# Shaping a nanobody against a MerR-type regulator

A proline sits in a loop of the target, near a patch of acidic side chains and helices bearing leucines and isoleucines. This site belongs to a MerR-type helix-turn-helix transcription regulator domain protein from Desulfonema limicola.

Target sequence: MKKNDYGIGEVTHLTGVTIKQLRYWEEKNLIPKPERIVCGERAYRRYDEELLKLISTMKKLIDEGMTVSGASKKAQEIITDEEIKNMEVKNDA

Starting nanobody: QVQLQESGGGLVQAGGSLRLSCAASGSVTESNPMGWYRQAPGKQREFVAISHLGINVEAGSVKGRFTISRDNAKNTVYLQMNSLEPEDTAVYYCNVRKGGKNYWGQGTQVTVSA

This is the structural model for those sequences.
């Protein structure tokens, strides 16, 4: 069973993006805001696979030399293009 | 976990217009692709349009006639269908991808008469 829901600490471990960077990217609308779940008195960020893939793609592009803003736009394009290709694949009987 | 409610289908004459709506449960964000597919009798389900990460794309076969839009505050996607042709007759399905899974609406029938 695939895991499809991650906390901010798991995202930092998986991607190498720091907590400070993730909060900054969210604040500047460079990534969509993650879902928040309330547990007791605190709200926790929950990242799904789709958001994790965006974050990982951004990190790769930044490591390759892109600005954060450029990486955000390019990552969104790359991921959306992949989704369109996956959705346009015809399944014949 | 995700529920989709579609509306707006019906019977229309060729050249007419319809607007489809699909509201998703509150757990969906713009990181989750939402879109429209259709299935005509005897055919496989085919892609119509997608809205994802602020990018809207319509399939080539309907580009210029159909327009997808999305209201993230309402978790709702719309499909404005203009210049309808009999070949557009199909059941139209809303889709969202979340957590690696595809969620589908029940479908809404669009019938275009000559």
């Amino acid at each position: 069973m695939k895991k499809n829901d991650y906390g901010i600490g798991e995202v930092t471990h998986l991607t190498g993006v720091t907590i400070k960077q993730l909060r900054y990217w969210e604040e500047k609308n460079l990534i969509p805001k993650p879902e928040r779940i309330v547990c007791g008195e605190r709200a926790y960020r929950r990242y799904d696979e789709e958001l994790l893939k965006l974050i990982s793609t951004m990190k790769k592009l930044i490591d390759e030399g892109m600005t954060v803003s450029g990486a955000s736009k390019k990552a969104q394009e790359i991921i959306t293009d992949e989704e369109i290709k996956n959705m346009e694949v015809k399944n014949d009987a | 976990q995700v529920q989709l409610q579609e509306s707006g289908g019906g019977l229309v004459q060729a050249g007419g217009s319809l607007r489809l709506s699909c509201a998703a449960s509150g757990s969906v964000t713009e990181s989750n692709p939402m879109g429209w597919y259709r299935q005509a009798p005897g055919k496989q389900r085919e892609f119509v349009a997608i809205s994802h990460l602020g990018i809207n794309v319509e399939a080539g076969s309907v580009k210029g006639r159909f327009t997808i839009s999305r209201d993230n505050a309402k978790n709702t996607v719309y499909l404005q269908m203009n210049s309808l042709e009999p070949e557009d007759t199909a059941v139209y399905y809303c889709n969202v991808r979340k957590g690696g899974k595809n969620y589908w609406g029940q479908g809404t029938q669009v019938t275009v008469s000559a």

Structures and outcomes are computed, not measured: each shift in binding reflects how a model judges that variant's interface. Every trial alters the working design, the best so far, and is compared with it. Numbering is sequential along each chain, with no antibody scheme.

## Trial 1: Ser27 to Thr

What does threonine do at this CDR1 position?

Prediction: The rank is essentially unchanged. Serine only grazes target Glu35, while threonine packs against it and forms a hydrogen bond. The closer contact brings no clear benefit, so Ser27 stays.

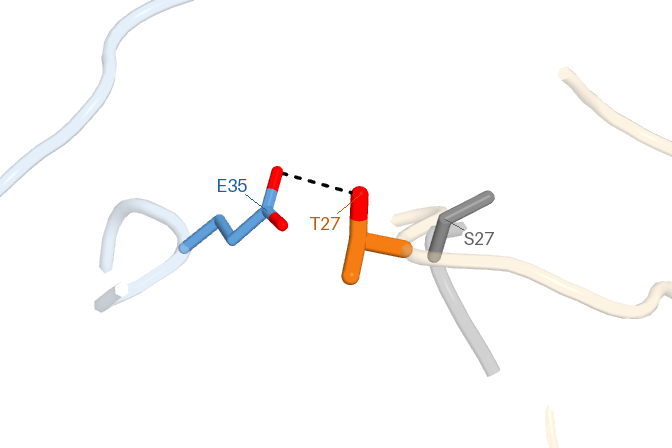
Ser27 to Thr beside target Glu35, with the old side chain gray, the new one orange and target residues blue. Throughout, dashed lines are the polar contacts of just the one model drawn; only those that persist from model to model count as bonds in the text.

## Trial 2: Leu53 to Phe, Ile55 to Asp, Arg97 to Lys

How do two CDR2 changes combine with one in CDR3?

Prediction: The variant ranks far lower, with no reliable pose. In the working design, Leu53 lies against target Pro32 and Gln76, Ile55 against target Glu77 and Thr80, and Arg97 forms a salt bridge with target Glu83. Aspartate might be repelled by Glu77, but the changes cannot be separated. None is kept.

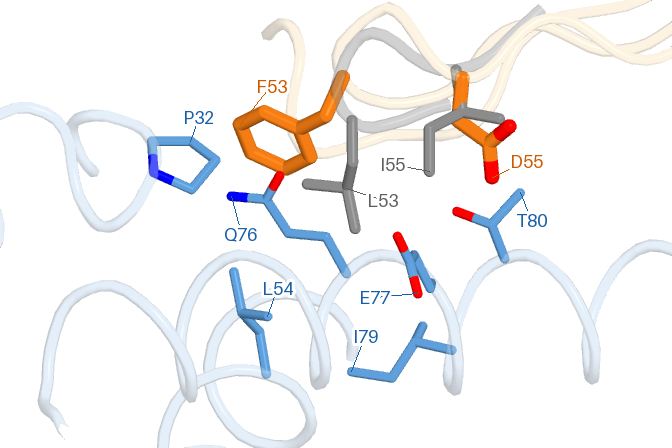
Leu53 to Phe and Ile55 to Asp, overlaid on the earlier pose, with target Pro32, Gln76, Glu77 and Thr80.

## Trial 3: Pro33 to Phe

What follows when this CDR1 proline becomes aromatic?

Prediction: Predicted affinity is lower. Proline rests on target Glu83, and phenylalanine also reaches target Glu50 and Ile79. However, binder Phe47 and Ile50 lose target Met87, and binder His52 stops packing on target Thr80. The larger ring may shift its neighbours, and Pro33 stays.

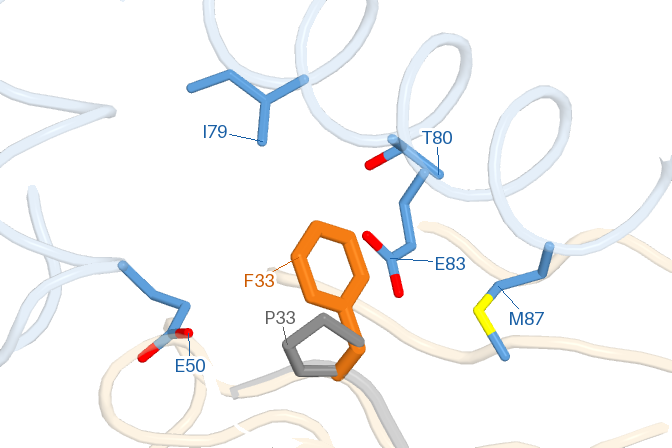
Pro33 to Phe among target Glu50, Ile79, Thr80, Glu83 and Met87.

## Trial 4: Gly99 to Asn

How does a side chain at this CDR3 position affect the design?

Prediction: It ranks higher. The backbone hydrogen bond to target Glu50 survives, and asparagine adds packing on target Asn4 and Glu49, with hydrogen bonds to their backbones. A neutral amide probably suits this acidic patch because it donates hydrogen bonds without adding negative charge. Asn99 joins the working design.

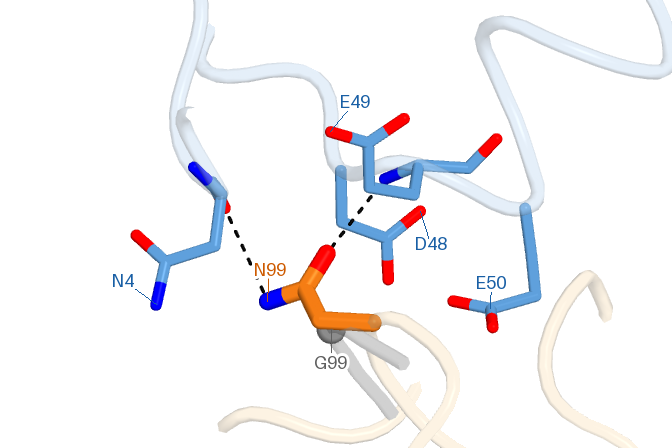
Gly99 to Asn with target Asn4, Asp48, Glu49 and Glu50.

## Trial 5: His52 to Phe

What happens when one ring replaces another in CDR2?

Prediction: Predicted affinity is far lower, and the model finds no convincing pose. Histidine packs on target Thr80 and hydrogen-bonds to it. Phenylalanine's ring cannot make that bond, which may matter in this version of the loop. His52 stays.

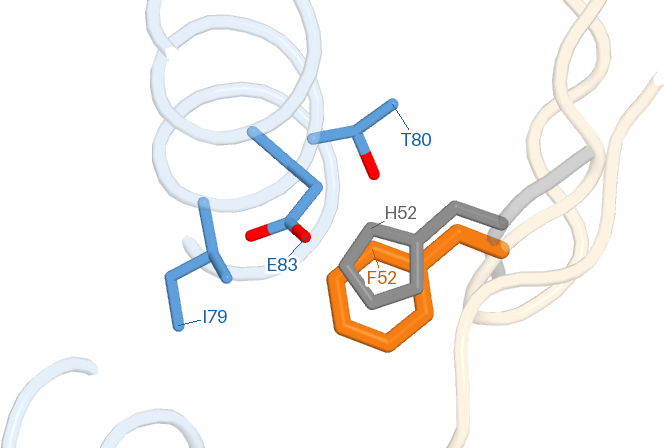
His52 to Phe near target Ile79, Thr80 and Glu83.

## Trial 6: Ser27 to Glu, Ile55 to Tyr

How does an acid in CDR1 pair with an aromatic in CDR2?

Prediction: The pair ranks far lower and leaves the pose uncertain. Glutamate would bring like charge toward target Glu35, which serine only brushes. Tyrosine may be too bulky where isoleucine meets target Glu77 and Thr80. Either could be responsible, and both are dropped.

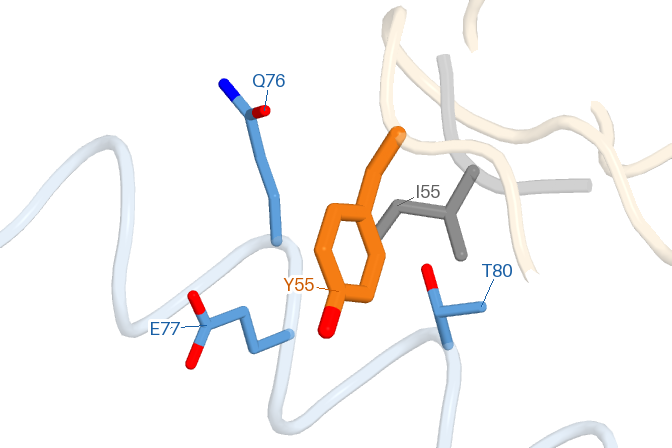
Ile55 to Tyr beside target Gln76, Glu77 and Thr80.

## Trial 7: Thr29 to Tyr

What does a larger hydroxyl-bearing residue do in CDR1?

Prediction: The design ranks far lower, without a dependable pose. Threonine makes only glancing contact with target Lys33 and Glu35, so lost contacts hardly explain the drop. Tyrosine may crowd the interface or disturb the loop. Thr29 stays.

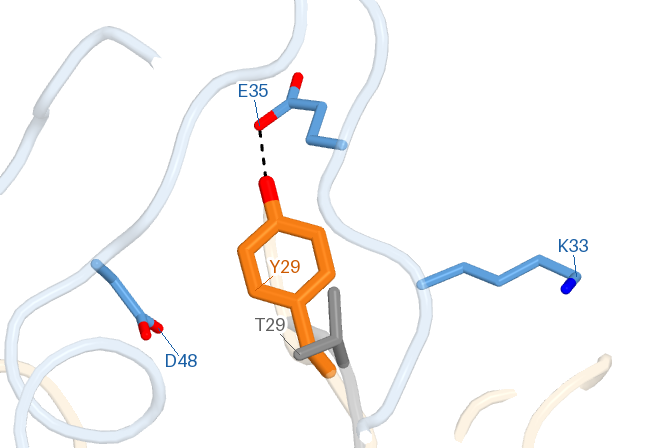
Thr29 to Tyr near target Lys33, Glu35 and Asp48.

## Trial 8: Ser27 to Asp, Glu30 to Ser

What comes of relocating a negative charge within CDR1?

Prediction: Predicted affinity is lower. Where Ser27 hardly meets target Glu35, aspartate presses against it, like charge against like. Ser30 gives up most of glutamate's packing on target Pro32. Repulsion is a plausible cause, though it is not isolated, and neither change is kept.

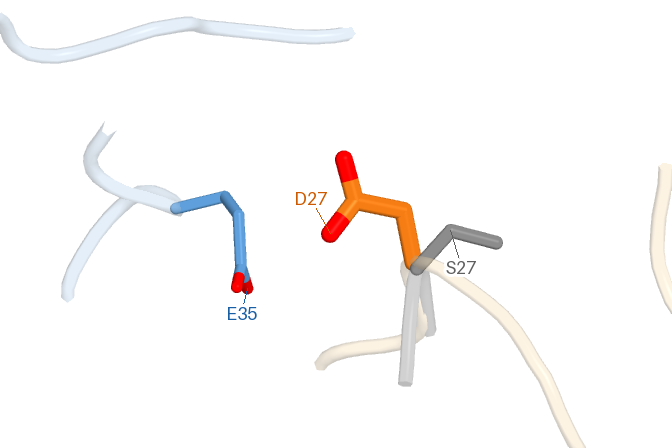
Ser27 to Asp beside target Glu35.

## Trial 9: Glu30 to Ser, Arg97 to Lys

How does the same CDR1 serine fare alongside a CDR3 lysine?

Prediction: This combination ranks higher. Lysine keeps arginine's salt bridge to target Glu83 and also packs against that residue. Ser30 again loosens contact with target Pro32, while binder Leu53 gains target Ile79. Removing an acid may help against this acidic site, though the credit cannot be divided. Both changes are carried forward, and the result points toward Asp27 as the liability in trial 8.

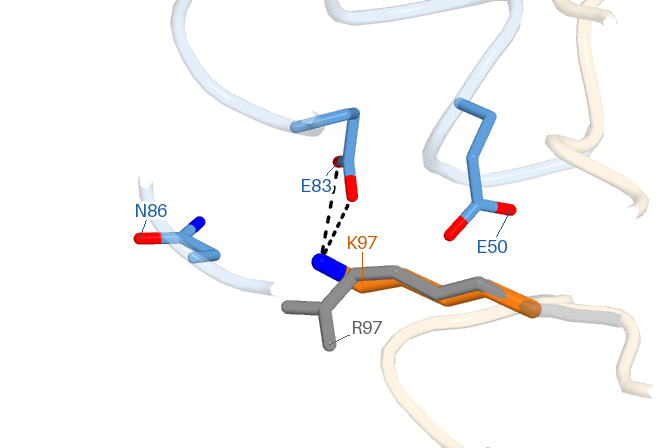
Arg97 to Lys with target Glu50, Glu83 and Asn86.

## Trial 10: Thr29 to Pro, Leu53 to Phe, Gly100 to Leu

What does a nonpolar replacement in each CDR do?

Prediction: Predicted affinity is higher. Pro29, like threonine, only skims target Pro32 and Lys33. Phe53 keeps leucine's contacts with target Pro32, Gln76 and Ile79 and adds target Leu54. Leu100 retains the backbone hydrogen bond to target Glu50 and adds packing on target Glu49.

Extra packing or stiffer loops could explain the gain, and all three changes enter the working design. With Lys97 and Phe53 both tolerated, Asp55 becomes the main suspect in trial 2.

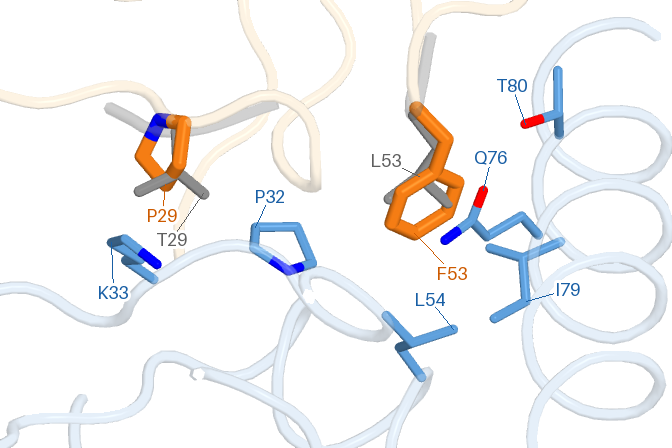
Leu53 to Phe and Thr29 to Pro with target Pro32, Lys33, Leu54, Gln76 and Ile79.

## Trial 11: His52 to Phe, Gly54 to Gln

What happens when these two CDR2 positions change together?

Prediction: The variant ranks higher. Histidine's packing and hydrogen bond at target Thr80 give way to phenylalanine's packing on target Leu54, Gln76 and Ile79. Glycine has no lasting contact, whereas Gln54 hydrogen-bonds to the backbone of target Asn29 and, through both side chain and backbone, to target Gln76.

Phe52 alone ranks far lower in trial 5, so its effect depends on context. Glutamine may supply a replacement polar anchor, but the changes kept since then could also matter. Both join the working design.

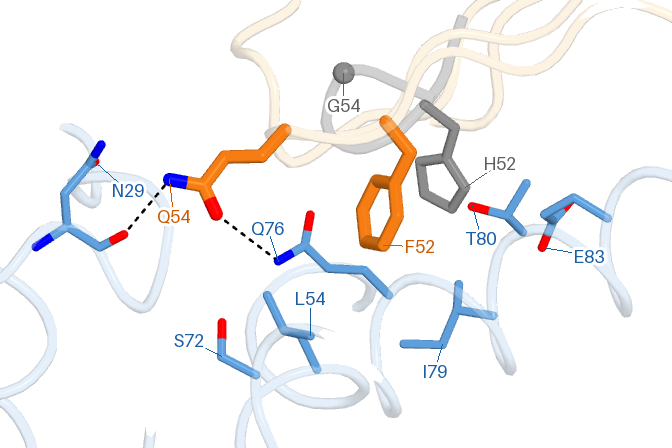
His52 to Phe and Gly54 to Gln with target Asn29, Leu54, Gln76, Ile79 and Thr80.

## Trial 12: Pro29 to Glu, Phe52 to Gly

How does the design respond to an acid in CDR1 and a glycine in CDR2?

Prediction: It ranks lower. Proline only grazes target Glu35, while glutamate brings like charge near both that residue and target Asp48. Glycine gives up the ring's packing on target Leu54, Gln76 and Ile79. Either could hurt, even though binder Lys98 gains a salt bridge to target Asp48. Both changes are discarded.

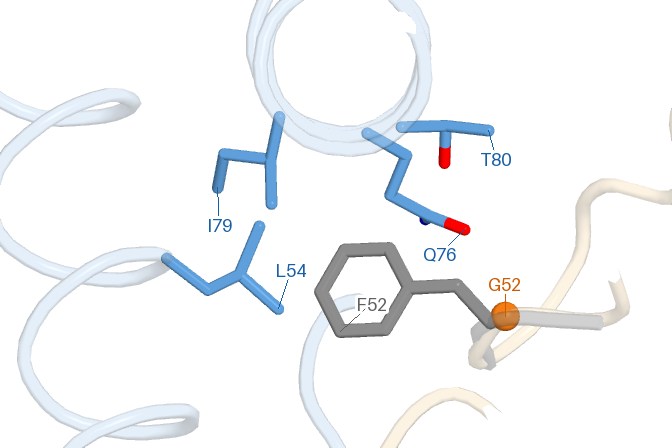
Phe52 to Gly beside target Leu54, Gln76, Ile79 and Thr80.

## Trial 13: Asn32 to Tyr

What does exchanging a CDR1 amide for a phenol do?

Prediction: Predicted affinity is lower. Asparagine hydrogen-bonds to target Asp48 and Glu50, whereas tyrosine merely lies against them. Covering carboxylates without replacing their hydrogen bonds is probably costly. Asn32 stays.

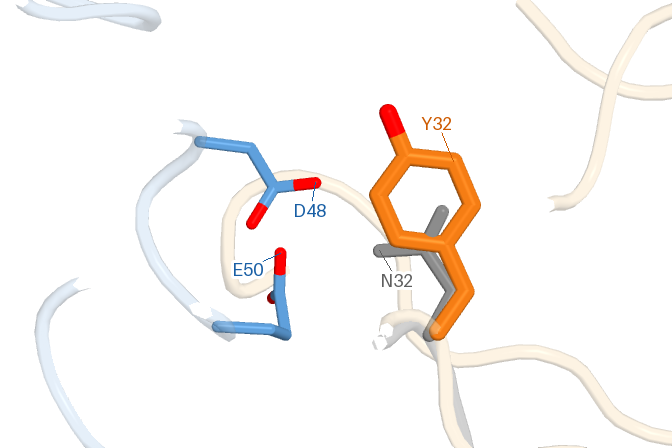
Asn32 to Tyr with target Asp48 and Glu50.

## Trial 14: Phe53 to Arg, Lys98 to Gly

What follows from adding a positive charge to CDR2 and removing one from CDR3?

Prediction: The variant ranks far lower, and no trustworthy pose emerges. Phe53 now nestles against target Asn29, Leu30, Ile31, Pro32 and Gln76, a largely nonpolar spot that likely suits arginine poorly. Lys98 has only slight contact with target Asp48 and Glu50, but glycine could loosen the loop and weaken charge attraction. Neither change is kept.

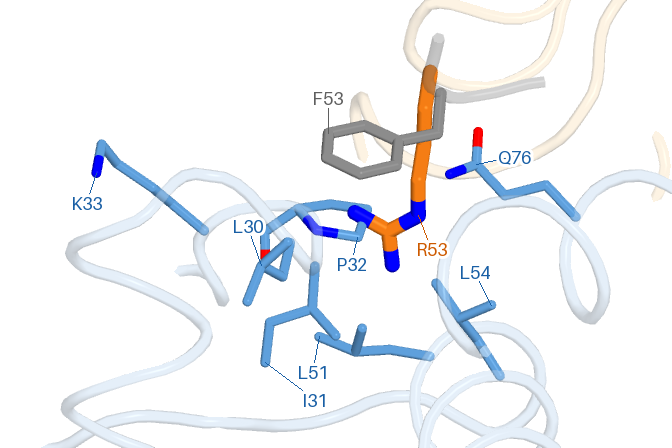
Phe53 to Arg, overlaid on the earlier pose, with target Leu30, Ile31, Pro32 and Gln76.

## Trial 15: Ser31 to Val, Lys98 to Pro

How do valine in CDR1 and proline in CDR3 work together?

Prediction: Predicted affinity is far lower. Serine packs on target Pro32 and Leu51, and valine keeps only Pro32. Pro98 just brushes target Glu50, without lysine's light contact with target Asp48. Binder Asn32 also loses its hydrogen bonds to those acids, and binder Ser27 its bond to target Glu35. Either change may distort the loops, and both are dropped.

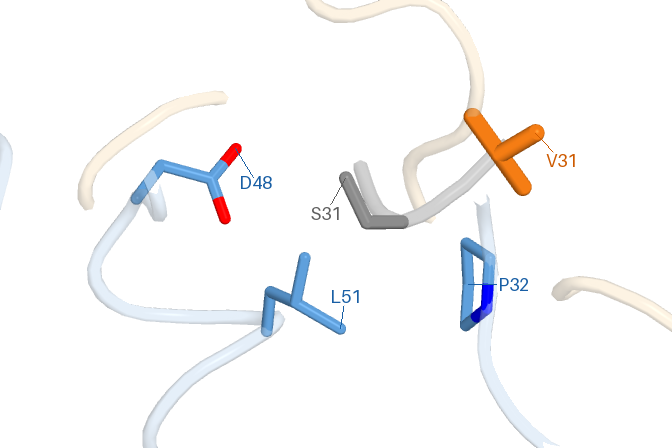
Ser31 to Val near target Pro32, Asp48 and Leu51.

## Trial 16: Ser31 to Gln

What does a longer polar side chain do at this CDR1 position?

Prediction: The rank stays about level. Glutamine keeps serine's packing on target Pro32 and Leu51, reaches target Asp48 and Glu50, and hydrogen-bonds to Asp48. The added contacts do not translate into a gain, so Ser31 stays.

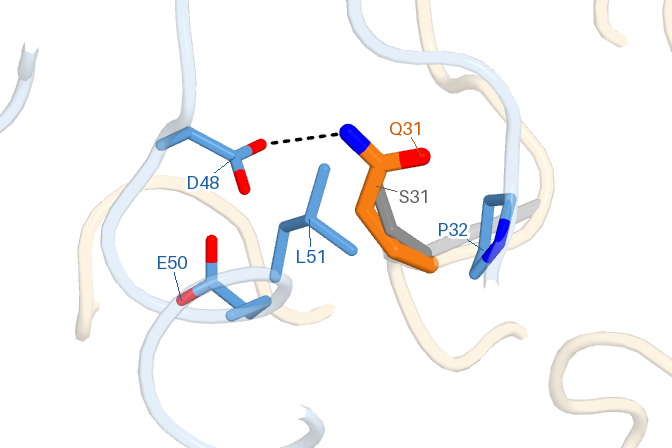
Ser31 to Gln with target Pro32, Asp48, Glu50 and Leu51.

## The final design

The best design is the one from trial 11, which ranks far higher than the start and has a confidently modelled interface. It carries Pro29, Ser30, Phe52, Phe53, Gln54, Lys97, Asn99 and Leu100.

Final sequence: QVQLQESGGGLVQAGGSLRLSCAASGSVPSSNPMGWYRQAPGKQREFVAISFFQINVEAGSVKGRFTISRDNAKNTVYLQMNSLEPEDTAVYYCNVKKNLKNYWGQGTQVTVSA

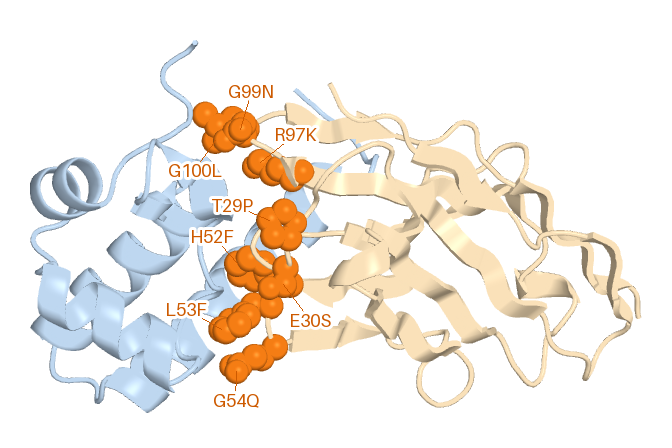
The final complex, with the target pale blue, the binder pale orange and side chains that differ from the start as orange spheres.

## What the target wants from a binder

The predictions favor aromatic packing with a polar anchor in CDR2. Binder Phe52 covers target Leu54, Gln76 and Ile79, Phe53 meets the loop around target Pro32, and Gln54 bonds to target Asn29 and Gln76. These are best treated as a set, with Ile55 kept beside them.

At the acidic residues, the predictions favor neutral hydrogen-bond donors and a well-placed positive charge: binder Asn32 for target Asp48 and Glu50, Asn99 for the backbone of target Glu49, and Lys97 for target Glu83. The backbones of binder Asn99 and Leu100 also hold target Glu50, while the nanobody's framework rests on target Ile84 and Met87.

They disfavor bulky aromatics at binder positions 29, 32 and 33, and Phe52 introduced alone into the original CDR2. Acids at 27, 29 or 55, arginine at 53 and loss of Lys98 also look risky, though each is tested only alongside other changes. Extra contacts alone, as with Thr27 or Gln31, need not raise predicted affinity.